Q: The target is the NADH-FMN oxidoreductase RutF, a flavin reductase of the DIM6/NTAB family from Hyphomicrobiales, possibly just one domain of it.

Target sequence: MDQTAAAAIDPKLFRNVMSRFASGVTVVAVQTENGVRAMTANAFLSGSLNPPLTVVSVAKRAHMHPVLSEAKTYSISFLAREQEDLSNLFAGRKVEGAKAEFFDFHGAPALEGALAHIALTPHDVHECGDHSLFLGEVRGMQAKGGTPLLYYASAYHHLATEPESTTHKVANFW

Starting minibinder: MEYKMTVKDEEPNFVKYEVEANGKTYIGTINYDPEIKMYAAKIYDADEEDDEQQEFTFVKTKEQAINTFLEILQ

A model of the two together, with the target as the first chain:
């Protein structure tokens, strides 16, 4: 055994620390012959503009991993504030009138009502420890006005008061 | 594959199963939305720690929902 055993990171601490990086909530979805397979994910980033790429990190043990590995197309939907009730559905709790409806968006099943949709084709897959990074090339995208469902500190949040028009603008990071 | 499936909770648009397979206990749930006539199905290991990535399957029939449990547990 070498010295790295003394530096092992507690998985609960890892998750707790990572949860401090506030994010939106996404749904990754694939159409299969047996229905739409879907998974929530907040390990998402835009990746690249030229070519237009997204990245989503998916655990190798997730049942979605082999499904996504074989997919010809898939979507990423950004959840809107009004879609927080879907968290109960995703957790397998009873919901009155499940609100998850998917529509065809450039050949991929996209989640109705989301703040934004991205349709993707596989670009590459990279190993990342116990996860794989799925790079997808954008084939279509759209967004609507509204506010996001946020994830922070292992809980869902919403924007409190949006900045007034007099707040300074932040440059696009691209 | 040998399995045993027991209803643990049932309501008009929701059912929860306990599924015993592979020496483990799983929880399978199915929600039905009568407005869009679709089922949302999820199955997970009863003893595993939950995390931020939640998986589900969206299907047209209850039979398909149950079949996804069996496919996942294979």

A: All structures and binding effects here are predicted by a model, and none is an experimental finding.

Q: The first trial makes the binder substitutions F14Y and E49P. Do they leave predicted affinity intact?

A: Yes, it is about the same. On strand 2, the binder's F14 lies against target R93 and K94. Tyrosine keeps that packing, and its hydroxyl allows a hydrogen bond to the backbone of target G92. Loop position 49 makes no lasting contact as either residue. The starting design remains the reference, the best design so far.

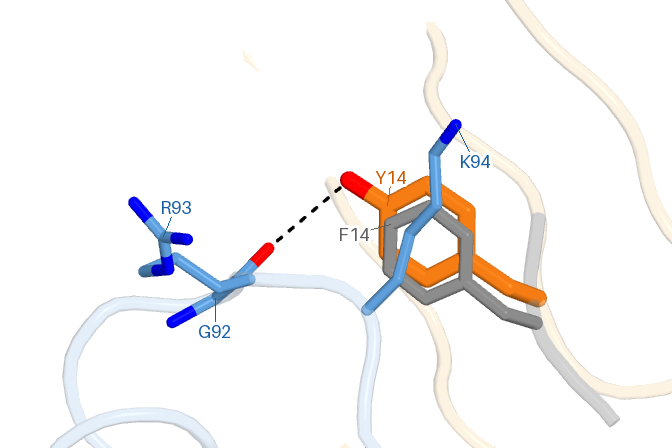
F14Y beside target G92, R93 and K94, with the old side chain gray, the new one orange and target residues blue. These views use one predicted model apiece and draw its polar contacts as dashes; the text follows the consensus of the predictions, so the two can differ.

Q: Compared with the reference, does Q54M improve predicted binding?

A: No, binding is on a par, so it is not kept. The binder's Q54, on strand 5, pairs its backbone with target T40 and rests against target F90. Methionine preserves the pairing and adds packing on target T40 and A91, but another hydrogen bond to T40 disappears. The changes may offset each other.

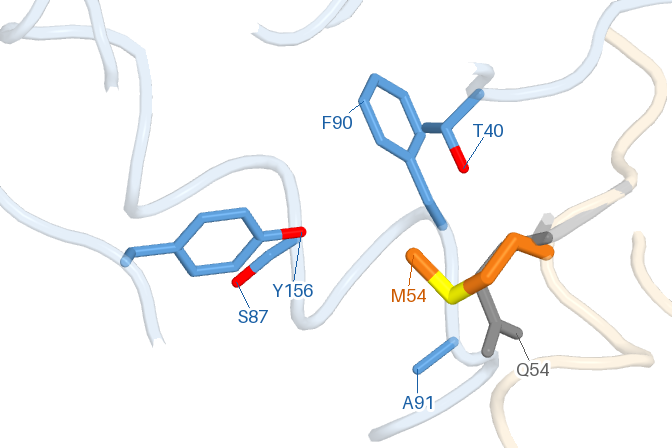
Q54M with target T40, F90 and A91.

Q: Would the K42V variant be expected to outcompete the reference for the target?

A: Yes, plausibly it would. On strand 4, the binder's K42 hydrogen-bonds to the backbone of target F90 and lies along F90, A91 and G92. Valine touches only G92. Meanwhile, binder E52 trades a hydrogen bond with target T40 for a salt bridge with target R15.

Fewer contacts at 42 do not explain a gain by themselves. Valine suits a strand, and it may avoid the cost of confining a flexible, charged lysine against an uncharged patch. K42V becomes the reference.

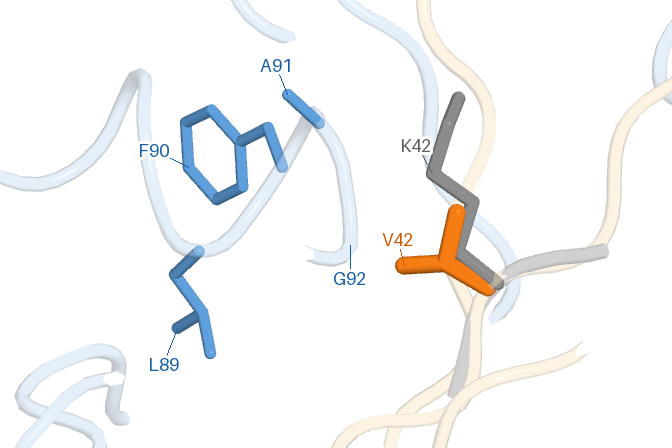
K42V with target L89, F90, A91 and G92.

Q: Is the predicted effect of E55D on affinity positive, negative or null?

A: Negative, and the reference stands. The binder's E55, on strand 5, hydrogen-bonds to the backbone of target H63 and M64 and packs against A62 and H63. Aspartate keeps those bonds, but its packing shifts from A62 to M64. Next door, binder Q54 loses a hydrogen bond to target T40 and its contact with F90. The shorter acid may reach the same partners only by disturbing the strand.

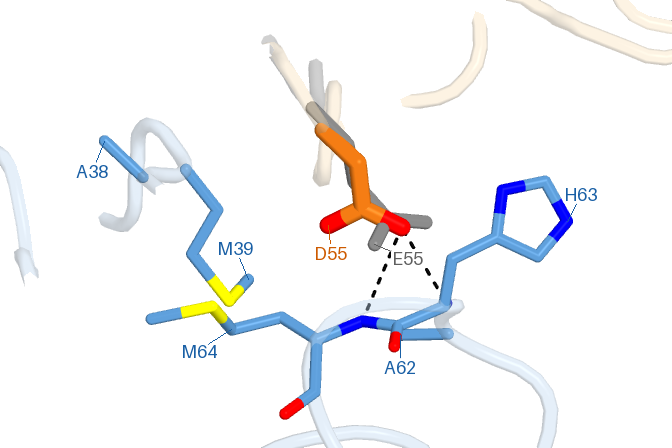
E55D with target A62, H63 and M64.

Q: Is the variant with I36K and E52Y predicted to bind worse than the reference?

A: No, it is equivalent, and neither substitution is kept. Both sit in binder loops. Lysine turns I36's packing against target E101 into a salt bridge. Tyrosine gives up E52's salt bridge with target R15 and only grazes target R61, while binder D51 takes over the pairing with R15. An acidic neighbor may thus cover for E52, though the separate effects are unknown.

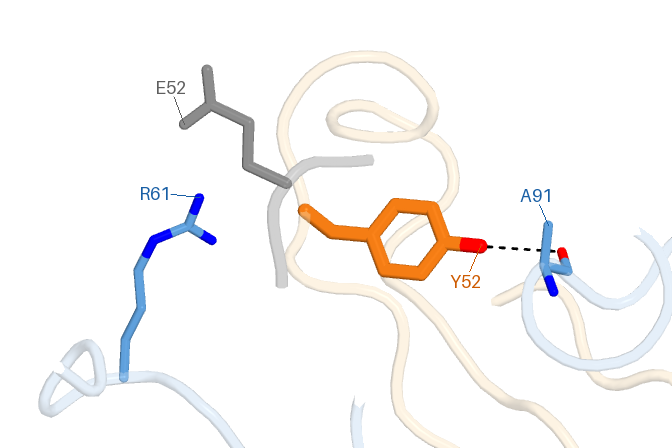
E52Y with target R61 and A91, the old binder overlaid on the new pose.

Q: Does I72P leave predicted affinity intact?

A: No, affinity drops, so isoleucine stays. The binder's I72, near the end of its helix, sits against target R37 and H63, whereas proline reaches only H63. Proline also lacks the backbone NH that a helix needs, so both lost packing and a disturbed helix could contribute.

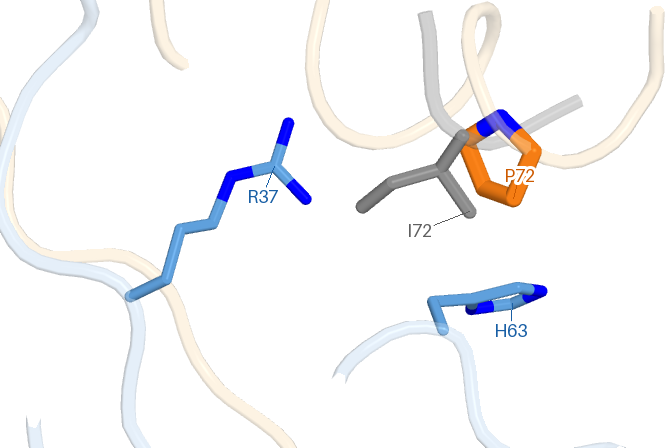
I72P with target R37 and H63.

Q: Compared with the reference, do I36L and F56A together improve predicted binding?

A: Yes, by a large margin. The binder's F56, on strand 5, presses against target V27, A38, M39, F90 and F102. Alanine retains only the backbone pairing with A38 and the contact with F90, but binder F58 now gains packing on both of those residues. In the loop, L36 keeps isoleucine's contact with target E101 and adds K99. Binder N31 also gains packing on target V95, while E52 loses its salt bridge to target R15.

Removing a bulky ring may let the strand settle and F58 fit more closely, but neither substitution is tried alone, so the credit cannot be divided. This variant becomes the reference.

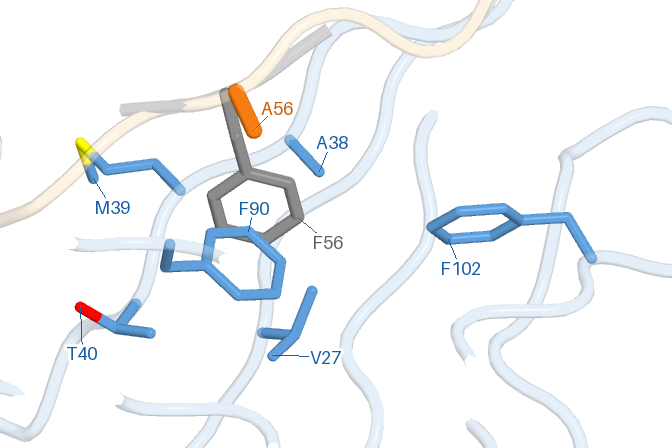
F56A with target V27, A38, M39, F90 and F102.

Q: Would the D9E variant be expected to outcompete the reference?

A: Plausibly not; they look evenly matched. Binder position 9, on strand 1, has no persistent target contact with either acid, so the extra length presumably changes little. D9 stays.

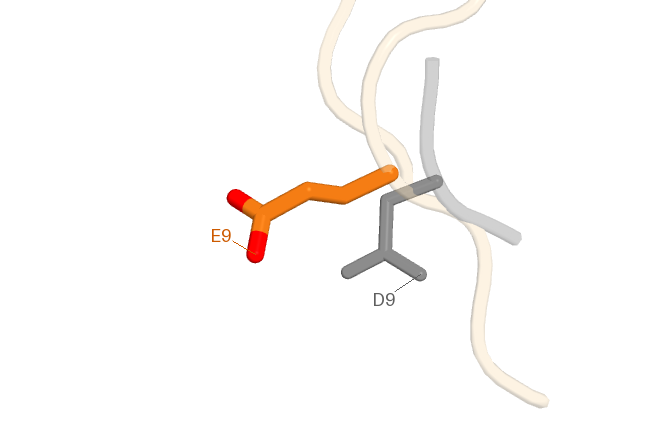
D9E, with no target residue near enough to draw.

Q: Is the predicted effect of F14Y with D50V positive, negative or null?

A: Null, and neither is carried forward. In this reference, the binder's F14 touches only target K94. Tyrosine adds packing on R93 and a hydrogen bond to the G92 backbone, while loop position 50 has no stable contact before or after. Binder E52 also gains contacts with target T40 and Y151, yet these additions bring no net benefit.

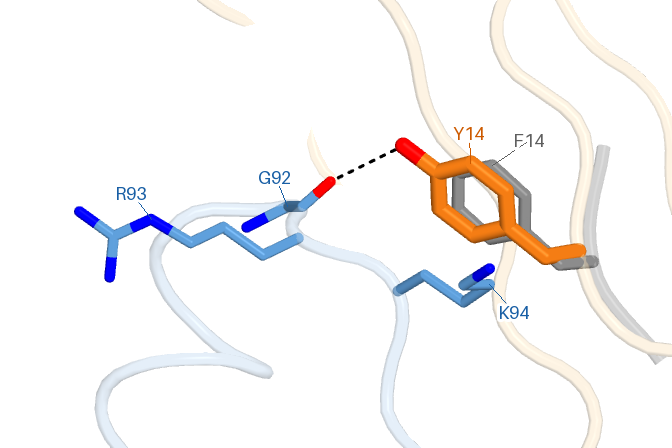
F14Y with target G92, R93 and K94.

Q: Is F14Y on its own predicted to bind worse than the reference?

A: No, it is equivalent, so F14 stays. The binder's Y14 again adds the contacts with target G92 and R93 to the one with K94. Polar groups must give up water to bond with each other, which may cancel the value of the new hydrogen bond.

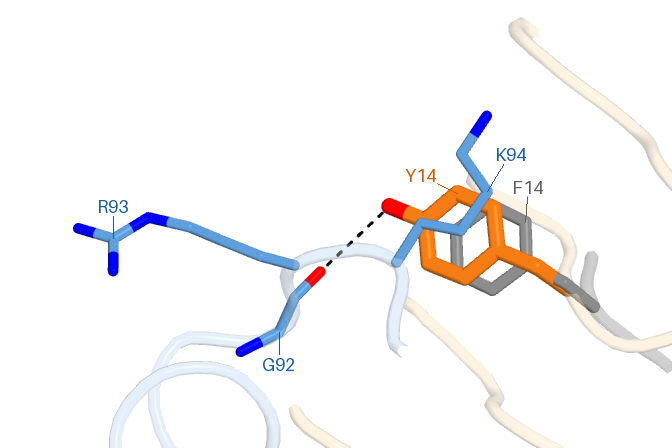
F14Y alone, next to target G92, R93 and K94.

Q: Does Q54Y leave predicted affinity intact?

A: Yes, it is intact, and the reference is unchanged. The binder's Y54 reproduces glutamine's backbone hydrogen bonds with target T40 and its packing on F90 and A91. The ring apparently fits but finds no new partner.

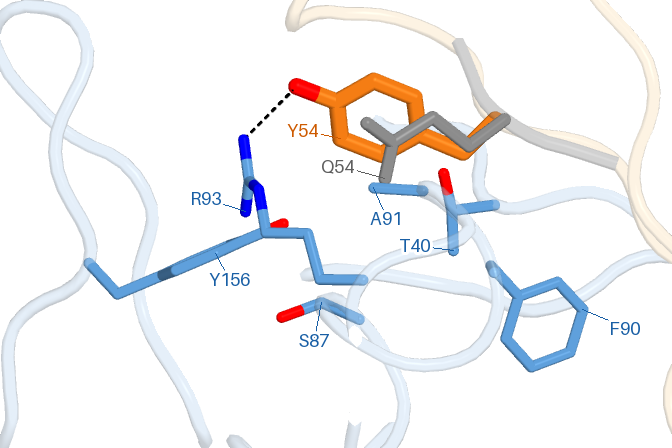
Q54Y with target T40, F90 and A91.

Q: Compared with the reference, does K16E improve predicted binding?

A: No, binding is on a par, and K16 stays. Neither residue at this position on the binder's strand 2 holds a contact with the target, which probably explains why reversing the charge is tolerated. Binder E52 picks up target T40 and Y151, again without benefit.

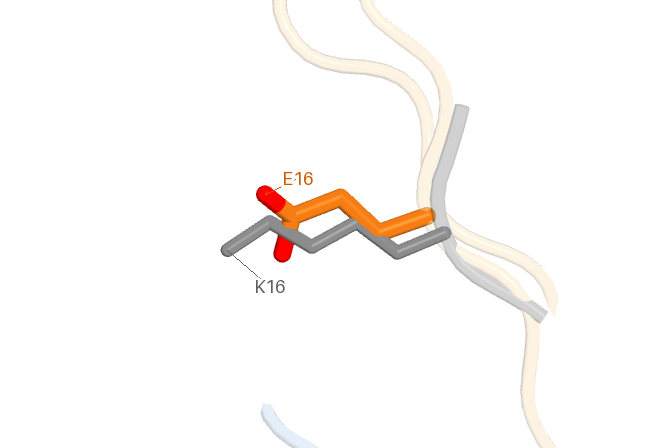
K16E, with no target residue close enough to show.

Q: Would the Q54H variant be expected to outcompete the reference?

A: Plausibly not; the two look level, so it is not adopted. The binder's H54 keeps the backbone pairing with target T40 and the packing on F90 and A91. The additional hydrogen bond to T40 goes, as does binder T57's packing on target R37. With methionine, tyrosine and histidine all tolerated, position 54 seems to contribute mainly through its backbone.

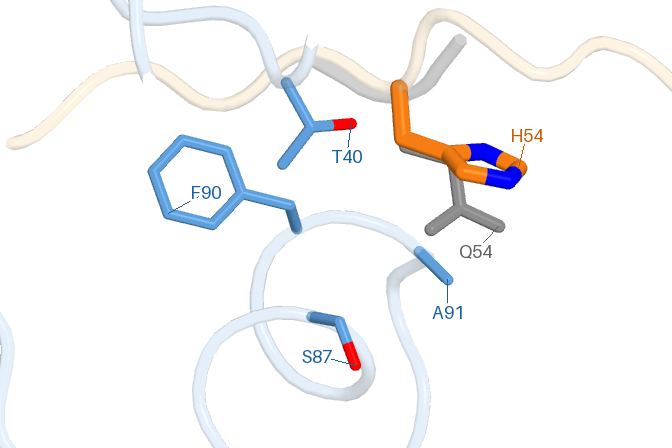
Q54H with target T40, F90 and A91.

Q: Is the predicted effect of E55L positive, negative or null?

A: Null, so E55 stays. Leucine cannot make the binder glutamate's hydrogen bonds to the backbone of target H63 and M64. It still packs on both, and exchanges target M39 and A62 for R37 and A38. Binder Q53 loses its hydrogen bond to target S57, and Q54 its backbone pairing with target T40, while binder E52 gains bonds to target T40, R93 and Y156.

Nonpolar packing and the new loop contacts may make up the losses. Since aspartate keeps the H63 and M64 bonds yet fares worse, those bonds alone cannot decide the outcome.

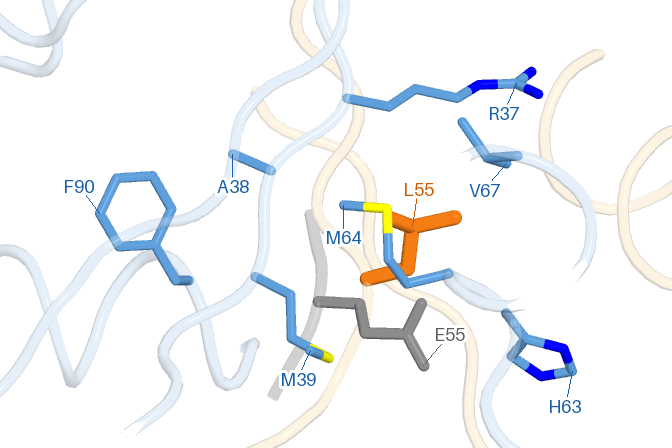
E55L with target R37, A38, M39, H63 and M64.

Q: Is the T29S variant predicted to bind worse than the reference?

A: No, it is equivalent, and T29 is retained. On the binder's strand 3, both residues touch target G92 and hydrogen-bond to its backbone. They share a hydroxyl, so threonine's extra methyl appears dispensable.

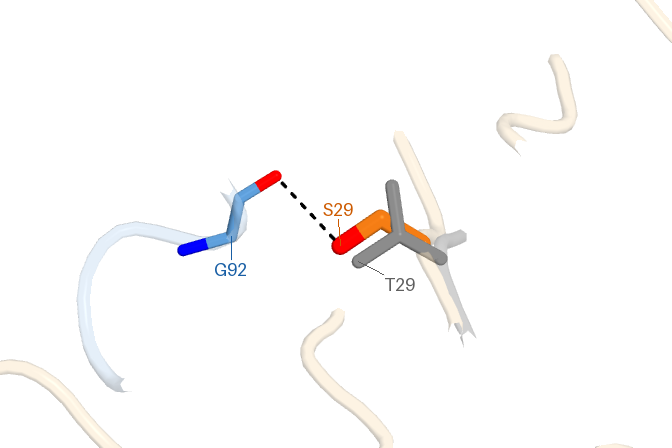
T29S with target G92.

Q: Do F14Y and N67D leave predicted affinity intact?

A: Yes, it is essentially unchanged, and neither is kept. The binder's Y14 once more bonds to the target G92 backbone and packs on R93 as well as K94. Position 67, in the binder's helix, makes no lasting contact as amide or acid. The tie matches that of F14Y alone.

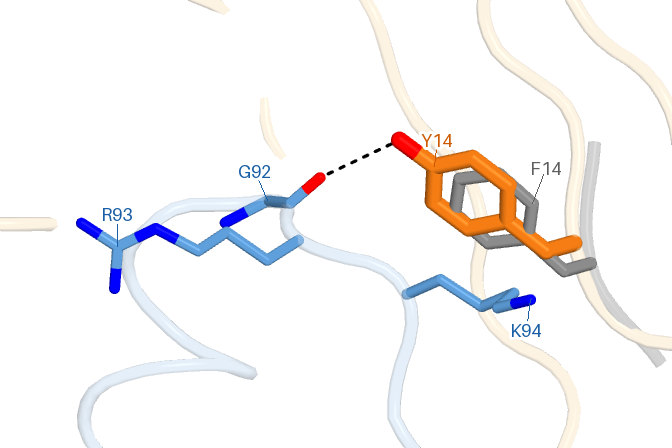
F14Y with target G92, R93 and K94.

Q: Compared with the reference, do L36A and E55I improve predicted binding?

A: No, binding declines, so the reference holds. Alanine at binder position 36 loses target K99 and only brushes E101. Isoleucine at 55 packs on target R37, H63 and M64 but lacks glutamate's hydrogen bonds. As with E55L, the bonds from binder Q53 to target S57 and from the Q54 backbone to target T40 are lost, and this time E52 gains nothing. The smaller loop residue, isoleucine's branching near the backbone, or both could be responsible.

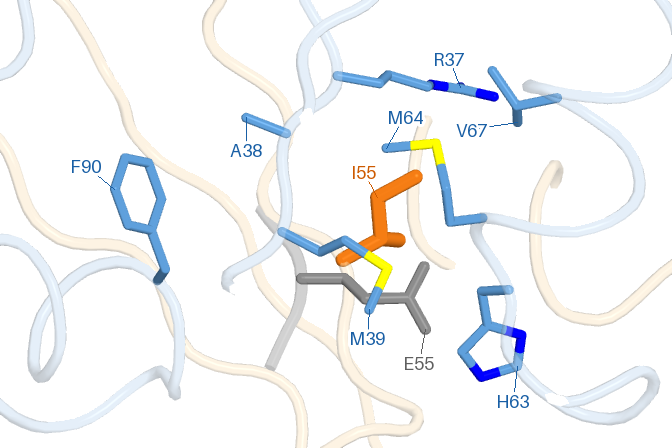
E55I with target R37, A38, M39, H63 and M64.

Q: Which design is best overall?

A: The one carrying K42V, I36L and F56A, which is predicted to bind far better than the start and has a confidently modelled interface.

Final sequence: MEYKMTVKDEEPNFVKYEVEANGKTYIGTINYDPELKMYAAVIYDADEEDDEQQEATFVKTKEQAINTFLEILQ

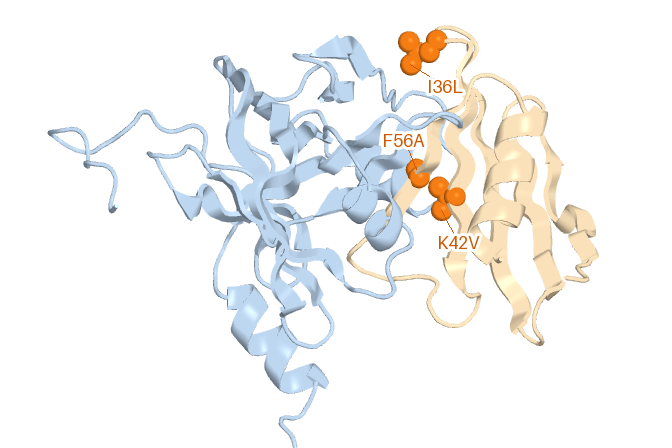
The final complex, with the target pale blue, the binder pale orange and the side chains that differ from the start as orange spheres.

Q: What does this target want from a binder?

A: The predictions favor a strand that pairs with the target backbone, with binder positions 54, 56 and 58 meeting target T40, A38 and V36. Position 54 accepts varied side chains. The best arrangement has a small residue at 56 and phenylalanine at 58, packed against target A38, L89, F90, A100 and F102, along with leucine at 36 against target K99 and E101. The advantage of A56 and L36 is predicted only for the pair.

Valine is favored over lysine at binder position 42, beside target G92. Glutamate or leucine suits 55, near target H63 and M64, and isoleucine suits 72, against target R37 and H63. Along the target's G92 to V95 loop, the models accept either aromatic residue tried at binder position 14 and either small hydroxyl residue at 29. Binder N31 bonds to that loop's backbone and T57 to target R37, though neither is varied.

The predictions argue against aspartate at 55, proline at 72, and alanine at 36 combined with isoleucine at 55. They give no reason to alter residues away from the interface, or to assume that an extra hydrogen bond or salt bridge will strengthen binding.